The site addressed on the NTP pyrophosphohydrolase MazG-like domain-containing protein from Gammaproteobacteria posed a problem of mixed chemistry. Two helical segments and the loop between them placed aromatic and aliphatic side chains beside charged groups and exposed backbone. A binder had to cover the nonpolar surface without stripping water from polar groups that it could not pair. All structures and binding effects reported here were computed by a model, and none was measured.

The target sequence was: MDNLRLNEIFALVDRKNRIDFKGKWSVGSATYLSEVRKELVEVEEEIAAGRLCYLEEELGDVLWDYLNVVRCLADEQDVDIARVFERMKVKFAERISGIENGESWGDIKARQKERLAEEYSQTISERNR

The starting design, a 63-residue minibinder, was: SNLTPEDEEDVRWQKFEIAVLHRKYKENPGDEDLRQKLKAAMAALKETDPEVEIDEAGLLALN

The two are predicted to dock like this:
């Protein structure tokens, strides 16, 4: 069974976004956030129902709506979709590997929080120049 | 319970940390460094969630 590449999924999200209109009937990040919430309820229902193909469909819909949230925020707030996934990868790899290597959770948490806060401070300083 | 969302996230990672340390300690019984890290991790979890139930004697048992 061939796996769909993540890049092909992004291309579909981007293609749909370019078709969507902005304005009174446009679709934006808020709309897709609302849809994510609804689809998470459907996932819970399908887990309880034990209907595999429907559960798989709903799990795919959650991913689709999430990716559309990020894609809309790229237009609305300059979110970088590649940076979103890189931040997630770095954060969770550091947590898992750090704990496995004997670092305490408290130390990892503090380091990650401090790193992100410093990045934000530098962004604010550059914006105010 | 009145845990904040941040406290709930801390609890999830603290439990993961305890699970990893417990596995390592069972694989290396008598390793005092692992024993102390495990005790410290249990103390940290209790500080975050005072209502949590932890079988400390079971986690520290060498038999």
């Amino acid at each position: 069974m061939d796996n769909l590449r993540l890049n092909e999924i992004f291309a579909l999200v981007d293609r749909k976004n370019r078709i969507d209109f902005k304005g009174k009937w446009s679709v934006g990040s808020a709309t897709y956030l609302s849809e994510v919430r609804k689809e998470l309820v459907e996932v819970e229902e399908e887990i309880a129902a034990g209907r595999l193909c429907y559960l798989e469909e709903e799990l795919g819909d959650v991913l689709w709506d999430y990716l559309n949230v990020v894609r809309c925020l790229a237009d609305e707030q300059d979110v970088d979709i590649a940076r979103v996934f890189e931040r997630m990868k770095v954060k969770f790899a550091e947590r898992i590997s750090g704990i496995e290597n004997g670092e305490s959770w408290g130390d990892i948490k503090a380091r990650q929080k401090e790193r992100l806060a410093e990045e934000y401070s530098q962004t604010i300083s550059e914006r105010n120049r | 319970s009145n845990l904040t969302p941040e406290d709930e996230e801390d609890v999830r990672w603290q439990k993961f940390e305890i699970a990893v340390l417990h596995r390592k300690y069972k694989e290396n019984p008598g390793d005092e460094d692992l024993r102390q890290k495990l005790k410290a991790a249990m103390a940290a979890l209790k500080e975050t969630d005072p209502e949590v139930e932890i079988d400390e004697a079971g986690l520290l048992a060498l038999n």

The binder met the site mainly through helix 1. At its N-terminal end, E6 and D10 formed salt bridges with target K109, and E9 formed one with target R95. In the middle, W13, Q14 and F16 shared a surface made up of target F92, R95, I96, I99 and W105. Further along, E17, V20 and K24 reached target I99, E100 and the region around S104 and W105. Every replacement was made in the binder, and each trial was compared with the parent sequence, meaning the best design at that point.

In trial 1, given E6Q, E9K and K37R, the model expected diminished binding. In the parent sequence, E6 and E9 had paired with target K109 and R95, while K37 in helix 2 only grazed target G102. The variant could not be placed reliably, so its contacts were unknown. Removing one negative charge and reversing another opposite basic residues plausibly weakened the attraction, although the three replacements were not separated. None was kept.

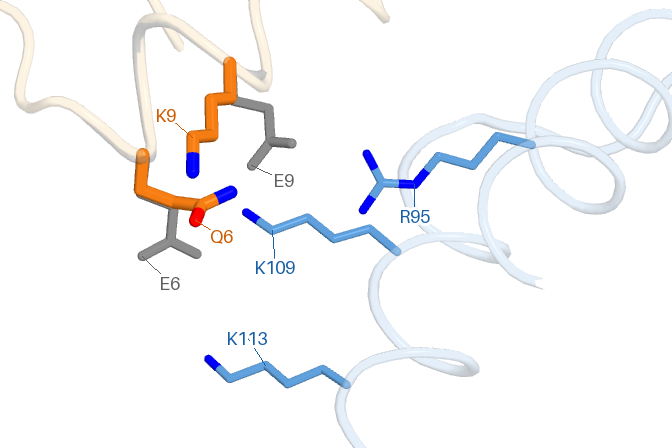
E6Q and E9K near target R95, K109 and K113, with the variant laid onto the earlier design's pose and with old side chains gray, new ones orange and target residues blue. In every panel, a dashed line is a polar contact in that particular model; a bond that most other predictions lack is treated as absent in the text.

In trial 2, the predicted verdict on K15E was a large improvement in binding. Position 15 lay in helix 1 but had no persistent contact with the target as either lysine or glutamate, so direct contacts did not explain the gain. The reversal made the binder more negative, which may have favored its approach to the basic side of the site or altered the stability of the helix. The variant became the parent sequence.

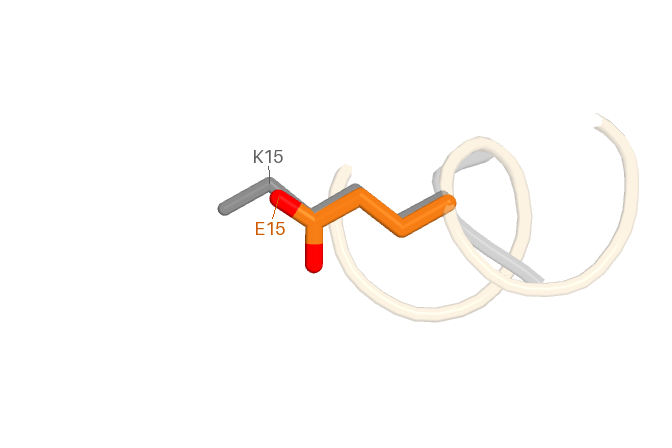
K15E, with no target residue close enough to be drawn.

In trial 3, where D10N and F16E were made, predicted affinity fell steeply. D10 had formed a hydrogen bond with target W105 and a salt bridge with K109. N10 hydrogen-bonded to both but lacked the charge for a salt bridge. F16 had rested against target I96 and I99, whereas E16 only brushed I99, and binder E17 gained contact with W105. The lost ion pair and the carboxylate placed beside nonpolar side chains were both plausible costs. The pair was discarded.

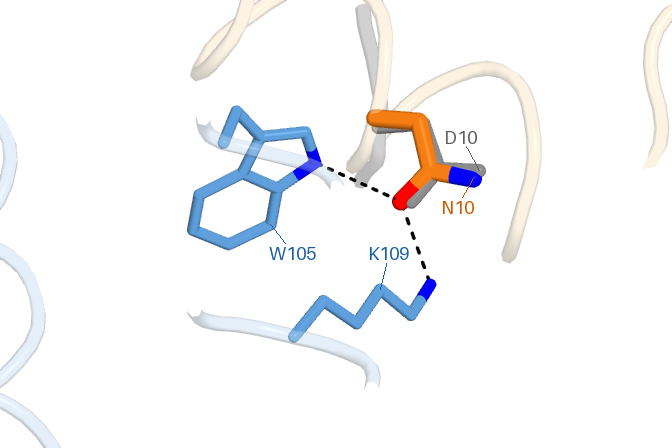
D10N beside target W105 and K109.

In trial 4, with E9Y, V20I and K24A, the binder was expected to bind far less tightly. The parent residues had provided a salt bridge to target R95, nonpolar contact with I99 and a hydrogen bond to the backbone of E100, respectively. No dependable binding geometry emerged for the variant. Tyrosine lacked the charge of E9 and alanine lacked the side-chain donor of K24, so the variant gave up polar anchors at both ends of the interface. The effect of the larger I20 could not be judged, and the parent sequence stood.

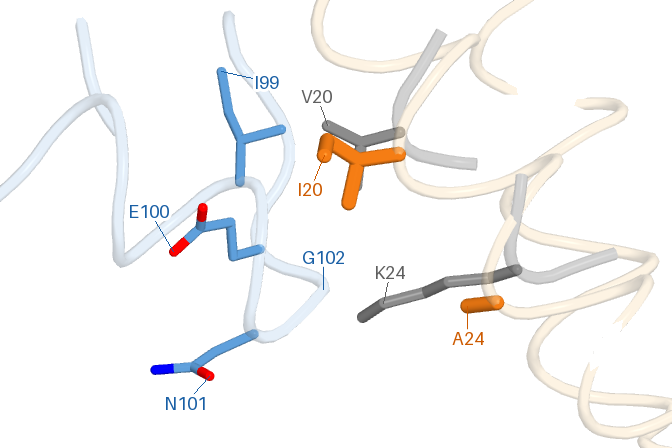
V20I and K24A near target I99, E100, N101 and G102.

In trial 5, the predicted affinity class for F16V was essentially unaltered. Valine no longer reached target I96 and made only glancing contact with I99, but binder W13 now met I99 and E17 met W105. These neighbors may have compensated for the missing ring. The result suggested that the loss in trial 3 had come from the charge of E16, from D10N or from both, more than from removal of phenylalanine itself. F16 was retained.

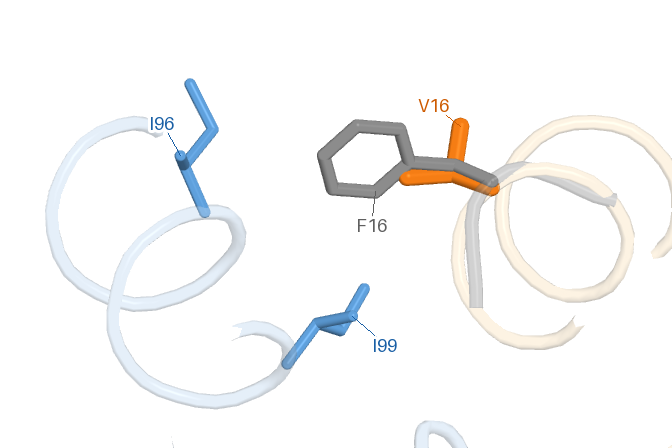
F16V beside target I96 and I99.

In trial 6, given E9K alone, the model expected greatly diminished binding. E9 had formed a salt bridge with target R95, and with lysine in its place the model found no convincing arrangement of the complex. A like charge facing the arginine was the simplest explanation. This trial isolated position 9 and agreed with trials 1 and 4, in which its carboxylate had also been removed. The replacement was rejected.

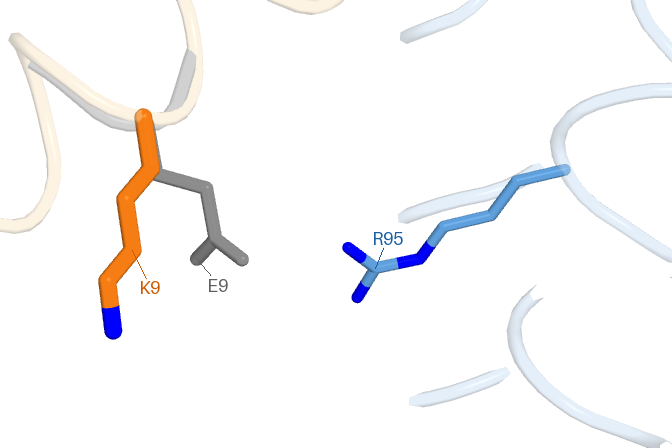
E9K opposite target R95.

In trial 7, the computed verdict on Q14V with E17L was much worse binding. V14 lay against target W105, as Q14 had. L17 kept the contacts of E17 with target I99 and S104 and added G102, but it could not accept the hydrogen bond from the backbone of W105. Elsewhere, binder D10, W13 and V20 gained contacts with target W105, I99 and E100, respectively, while W13 and F16 both lost I96. The added contacts apparently did not repay the lost backbone bond and the departure from I96. Neither replacement was isolated or kept.

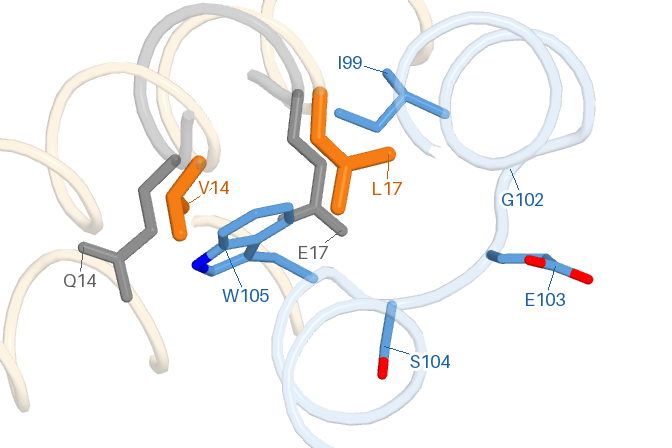
Q14V and E17L near target I99, G102, E103, S104 and W105.

In trial 8, where E6P and E17D were made, modelled affinity dropped sharply. In the parent sequence, E6 had paired with target K109 and K113, and E17 had bonded to the backbone of W105. The variant's position on the target was too uncertain to assign contacts. Proline removed a charge and constrained the start of helix 1, while aspartate kept the charge at position 17 but may have been too short to reach the backbone. Both were discarded.

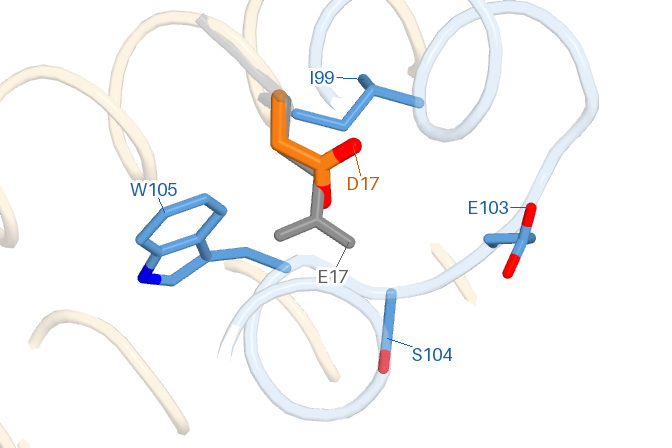
E17D near target I99, E103, S104 and W105, with the variant laid onto the earlier design's pose.

In trial 9, with E15K, K24Q and L60F, the binder was expected to bind much less tightly. Neither position 15 nor position 60, in helix 3, engaged the target consistently before or after, and Q24 preserved the hydrogen bond to the backbone of target E100. Binder E17 and V20 even gained contacts with target W105 and E100, and K37 gained a hydrogen bond to the backbone of G102. The contacts therefore did not explain the loss. E15K undid trial 2 and was the likeliest cause, though the other replacements could have contributed. The parent sequence was unchanged.

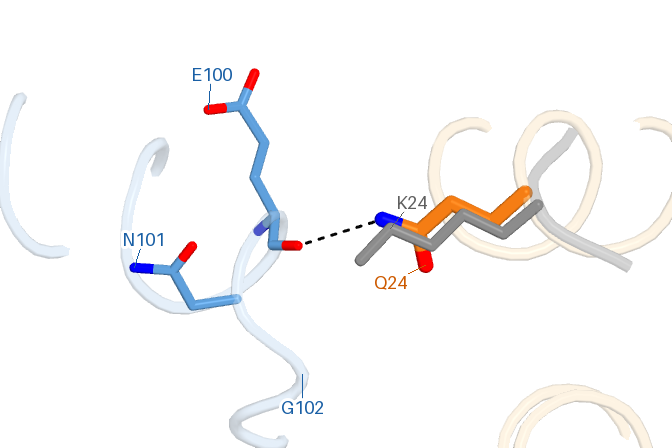
K24Q near target E100, N101 and G102.

In trial 10, the predicted affinity class for Q14F was compromised. Both glutamine and phenylalanine lay against target W105, and no other contact changed, so the cause was not evident from the contacts. A rigid aromatic ring may simply have fitted poorly in the space beside the indole. Q14 was retained.

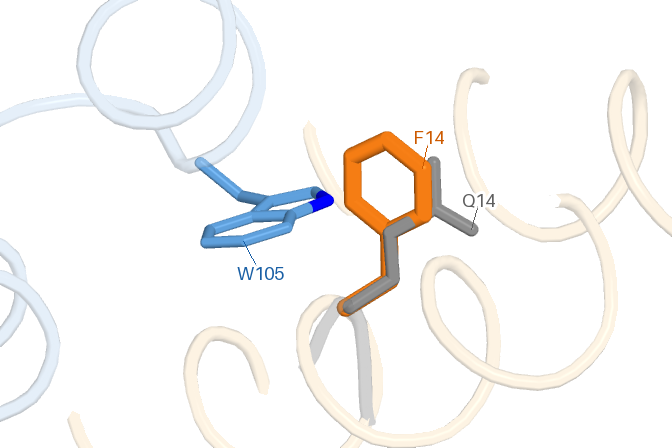
Q14F beside target W105.

In trial 11, given F16H and K37Q, the model expected severely diminished binding. F16 had covered target I96 and I99, and K37 had been at the fringe of the interface near G102. The model did not settle on a placement for the variant. Because valine had been tolerated at position 16, the polarity of histidine beside two isoleucines was a more plausible liability than its size, in line with the variant containing F16E. A contribution from K37Q could not be excluded, and neither replacement was carried forward.

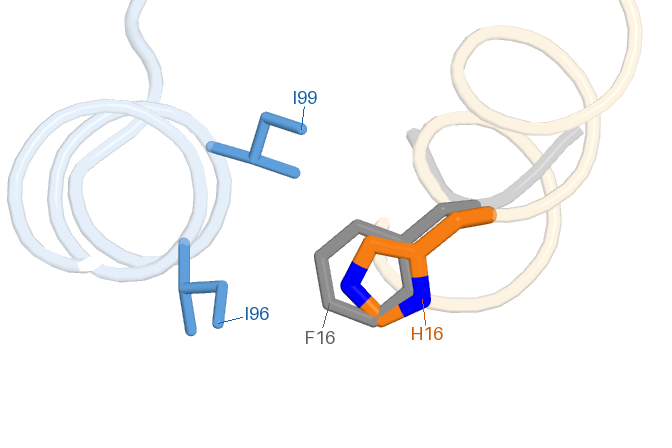
F16H near target I96 and I99.

In trial 12, the predicted verdict on E6R with D10V was far worse binding. Both parent carboxylates had paired with target K109, with E6 also reaching K113 and D10 hydrogen-bonding to W105. No trustworthy complex was obtained. The replacements removed both acidic partners of K109 and put a positive charge near the two lysines, which probably turned local attraction into repulsion. The variant was rejected.

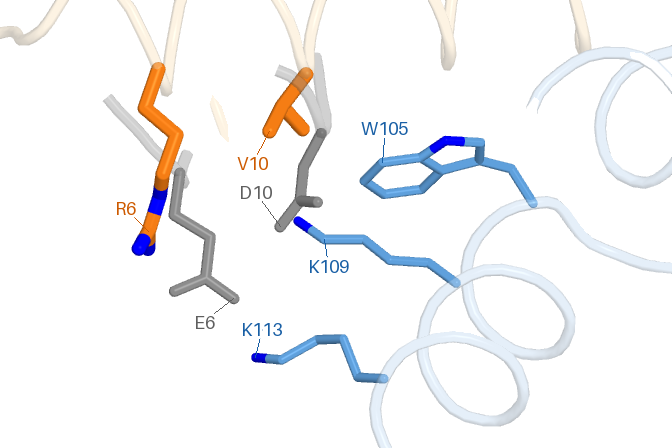
E6R and D10V near target W105, K109 and K113.

In trial 13, where E6K and E17Q were made, predicted affinity declined heavily. K6 had no lasting contact with the target, so the salt bridges to K109 and K113 were gone. Q17 stayed against target I99 but left S104 and bonded to the backbone of E103 instead of W105. Binder W13 gained target I99, and V20 and K24 gained contact with E100, while E9 lost R95 and both W13 and F16 lost I96. This pattern suggested that the helix had shifted away from its anchors on the basic side of the site. The two replacements were not separated, and both were dropped.

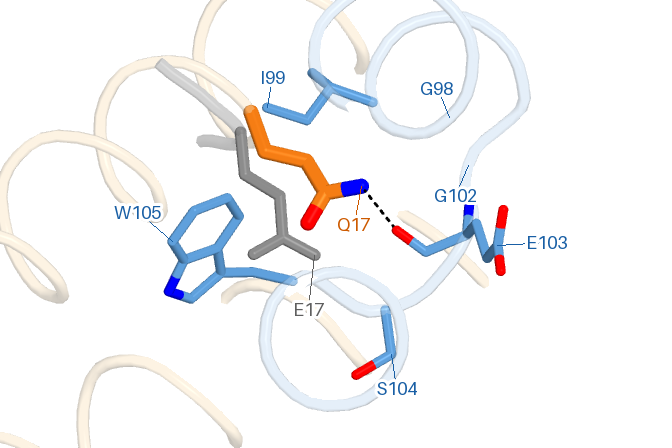
E17Q near target I99, G102, E103, S104 and W105.

In trial 14, with V11I, Q14I and K24Q, the binder was expected to bind more tightly. Position 11, in helix 1, stayed out of regular contact with the target. I14 took the place of Q14 against target W105, Q24 maintained the hydrogen bond to the backbone of E100, and binder V20 gained contact with E100. Isoleucine may have complemented the indole without the bulk of phenylalanine, and glutamine supplied a donor without a positive charge. No single replacement could be credited, although the result made K24Q a less likely cause of the loss in trial 9. All three entered the parent sequence.

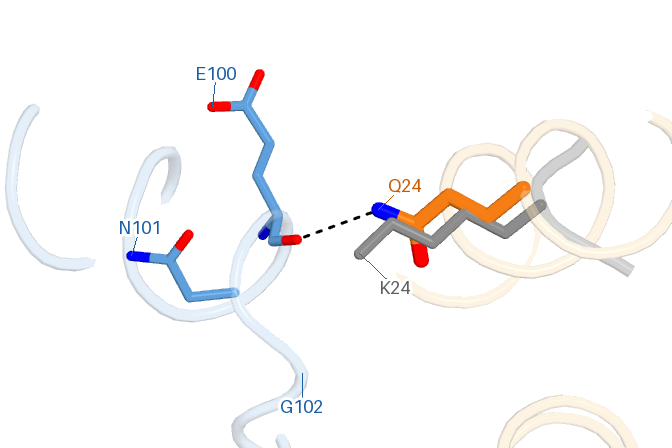
K24Q beside target E100, N101 and G102.

In trial 15, the computed affinity class for A57E with L59Y was about the same. Both positions lay in helix 3, and neither the old nor the new side chains made sustained contact with the target. The added glutamate brought no evident benefit, which suggested that the gain from K15E had depended on its location as well as on net charge. The pair was not adopted.

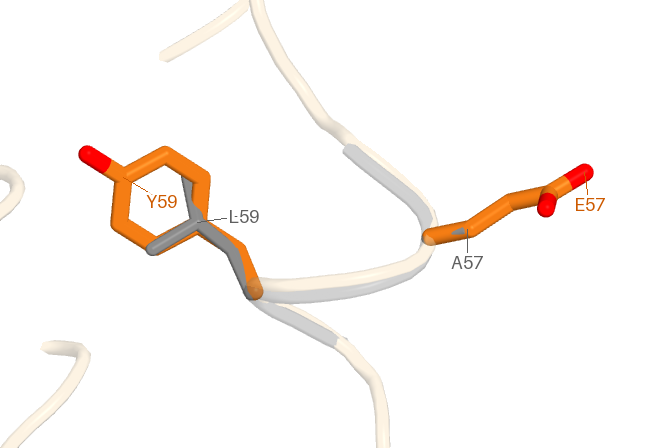
A57E and L59Y, with no target residue close enough to be drawn.

In trial 16, given P29G, the model expected diminished binding. The position lay in the loop after helix 1 and had no regular target contact with either residue, so the interface offered no explanation. Exchanging the most constrained residue for the most flexible may have loosened the binder's fold. P29 was retained.

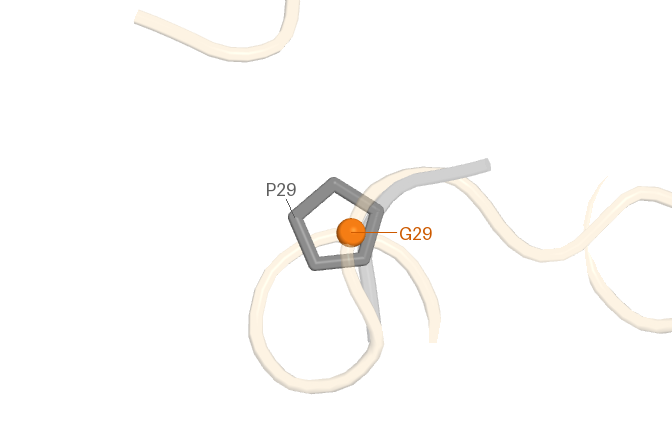
P29G, with no target residue near enough to be shown.

In trial 17, the predicted verdict on E6D, R23E and E51D was steady binding. D6 kept the salt bridge with target K109 but lost the close side-chain contact that the longer glutamate had made. Position 23 in helix 1 and position 51 in a loop remained clear of the target. Unless opposing effects cancelled, charge appeared to matter more than length at position 6. The parent sequence was kept.

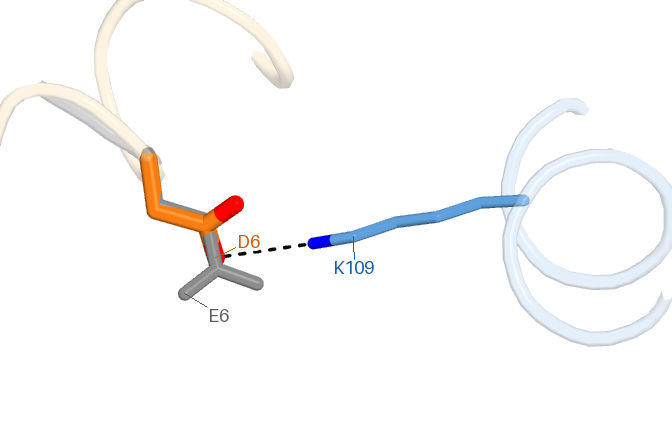
E6D opposite target K109.

In trial 18, where E6D and A19M were made, predicted affinity climbed. D6 again retained the salt bridge to target K109 without lying as closely against it. Neither alanine nor methionine at position 19, in helix 1, had a stable target contact, so the contacts did not account for the gain. The neutral outcome of trial 17 pointed tentatively to A19M, which may have supported the helix or its fit within the binder. Both replacements were carried forward.

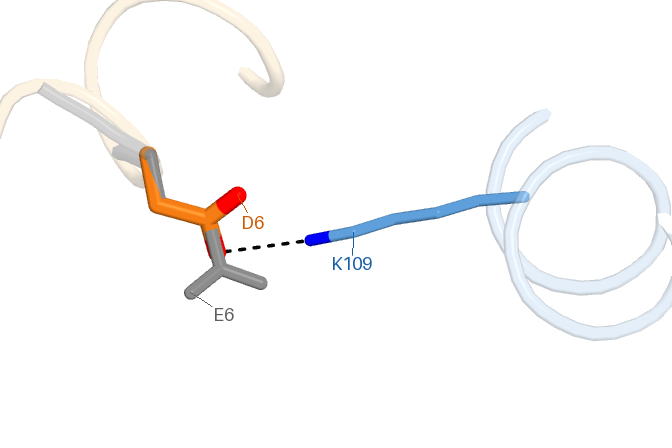
E6D beside target K109.

In trial 19, with D6E, the binder was expected to bind about as tightly as the parent sequence. Glutamate kept the salt bridge with target K109 and restored the closer side-chain contact, without evident benefit. The two acids thus appeared interchangeable here, which left A19M as the probable source of the gain in trial 18. D6 was retained.

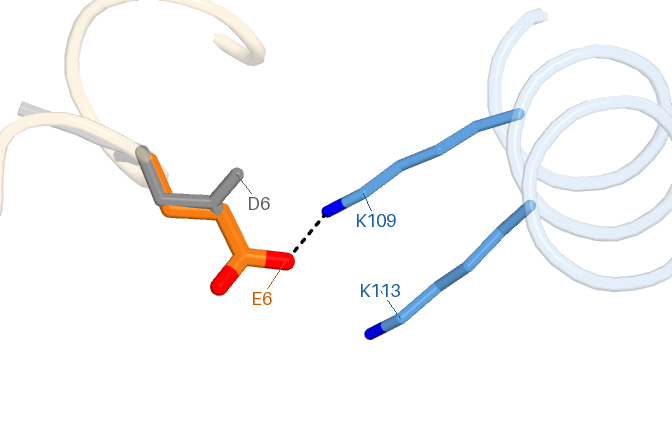
D6E near target K109 and K113.

The best design overall was that of trial 18, which carried E6D, V11I, Q14I, K15E, A19M and K24Q. Its predicted binding was far better than that of the starting design, and its interface was modelled with confidence.

The final sequence was: SNLTPDDEEDIRWIEFEIMVLHRQYKENPGDEDLRQKLKAAMAALKETDPEVEIDEAGLLALN

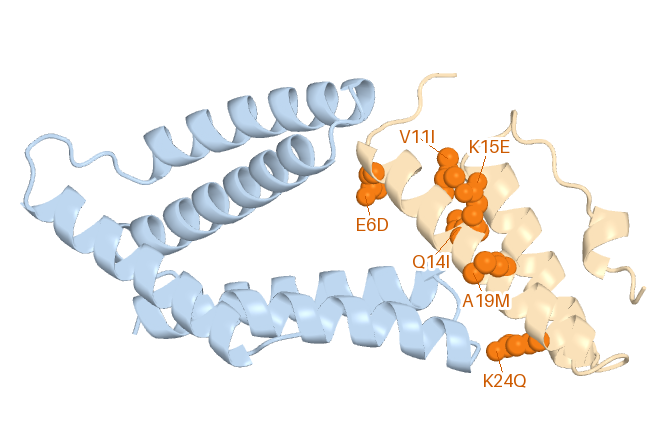
The whole final complex, with the target pale blue, the binder pale orange and the side chains that differ from the starting design shown as orange spheres.

The predictions favored a binder helix with an acidic end, a nonpolar middle and side chains able to bond to the target's backbone. The acidic end comprised aspartate or glutamate at position 6 and aspartate at position 10, both facing target K109, and glutamate at position 9 facing R95. In the middle, W13 spanned target F92, R95, I96 and W105, although it was never itself varied. Position 14 carried isoleucine against target W105 in the best design, position 16 accepted phenylalanine or valine near I99, and V20 also covered I99. Glutamate at position 17 and glutamine or lysine at position 24 bonded to the backbone of target W105 and E100, respectively. Outside the direct interface, the predictions favored E15, P29 and probably M19.

The clearest features to avoid were lysine at positions 9 and 15, phenylalanine at position 14 and glycine at position 29, each of which was disfavored in a single-residue comparison. Loss of the negative charge at positions 6 or 10, polar residues at position 16 and every alternative tried at position 17 were also associated with weaker predicted binding, though only in combination with other replacements.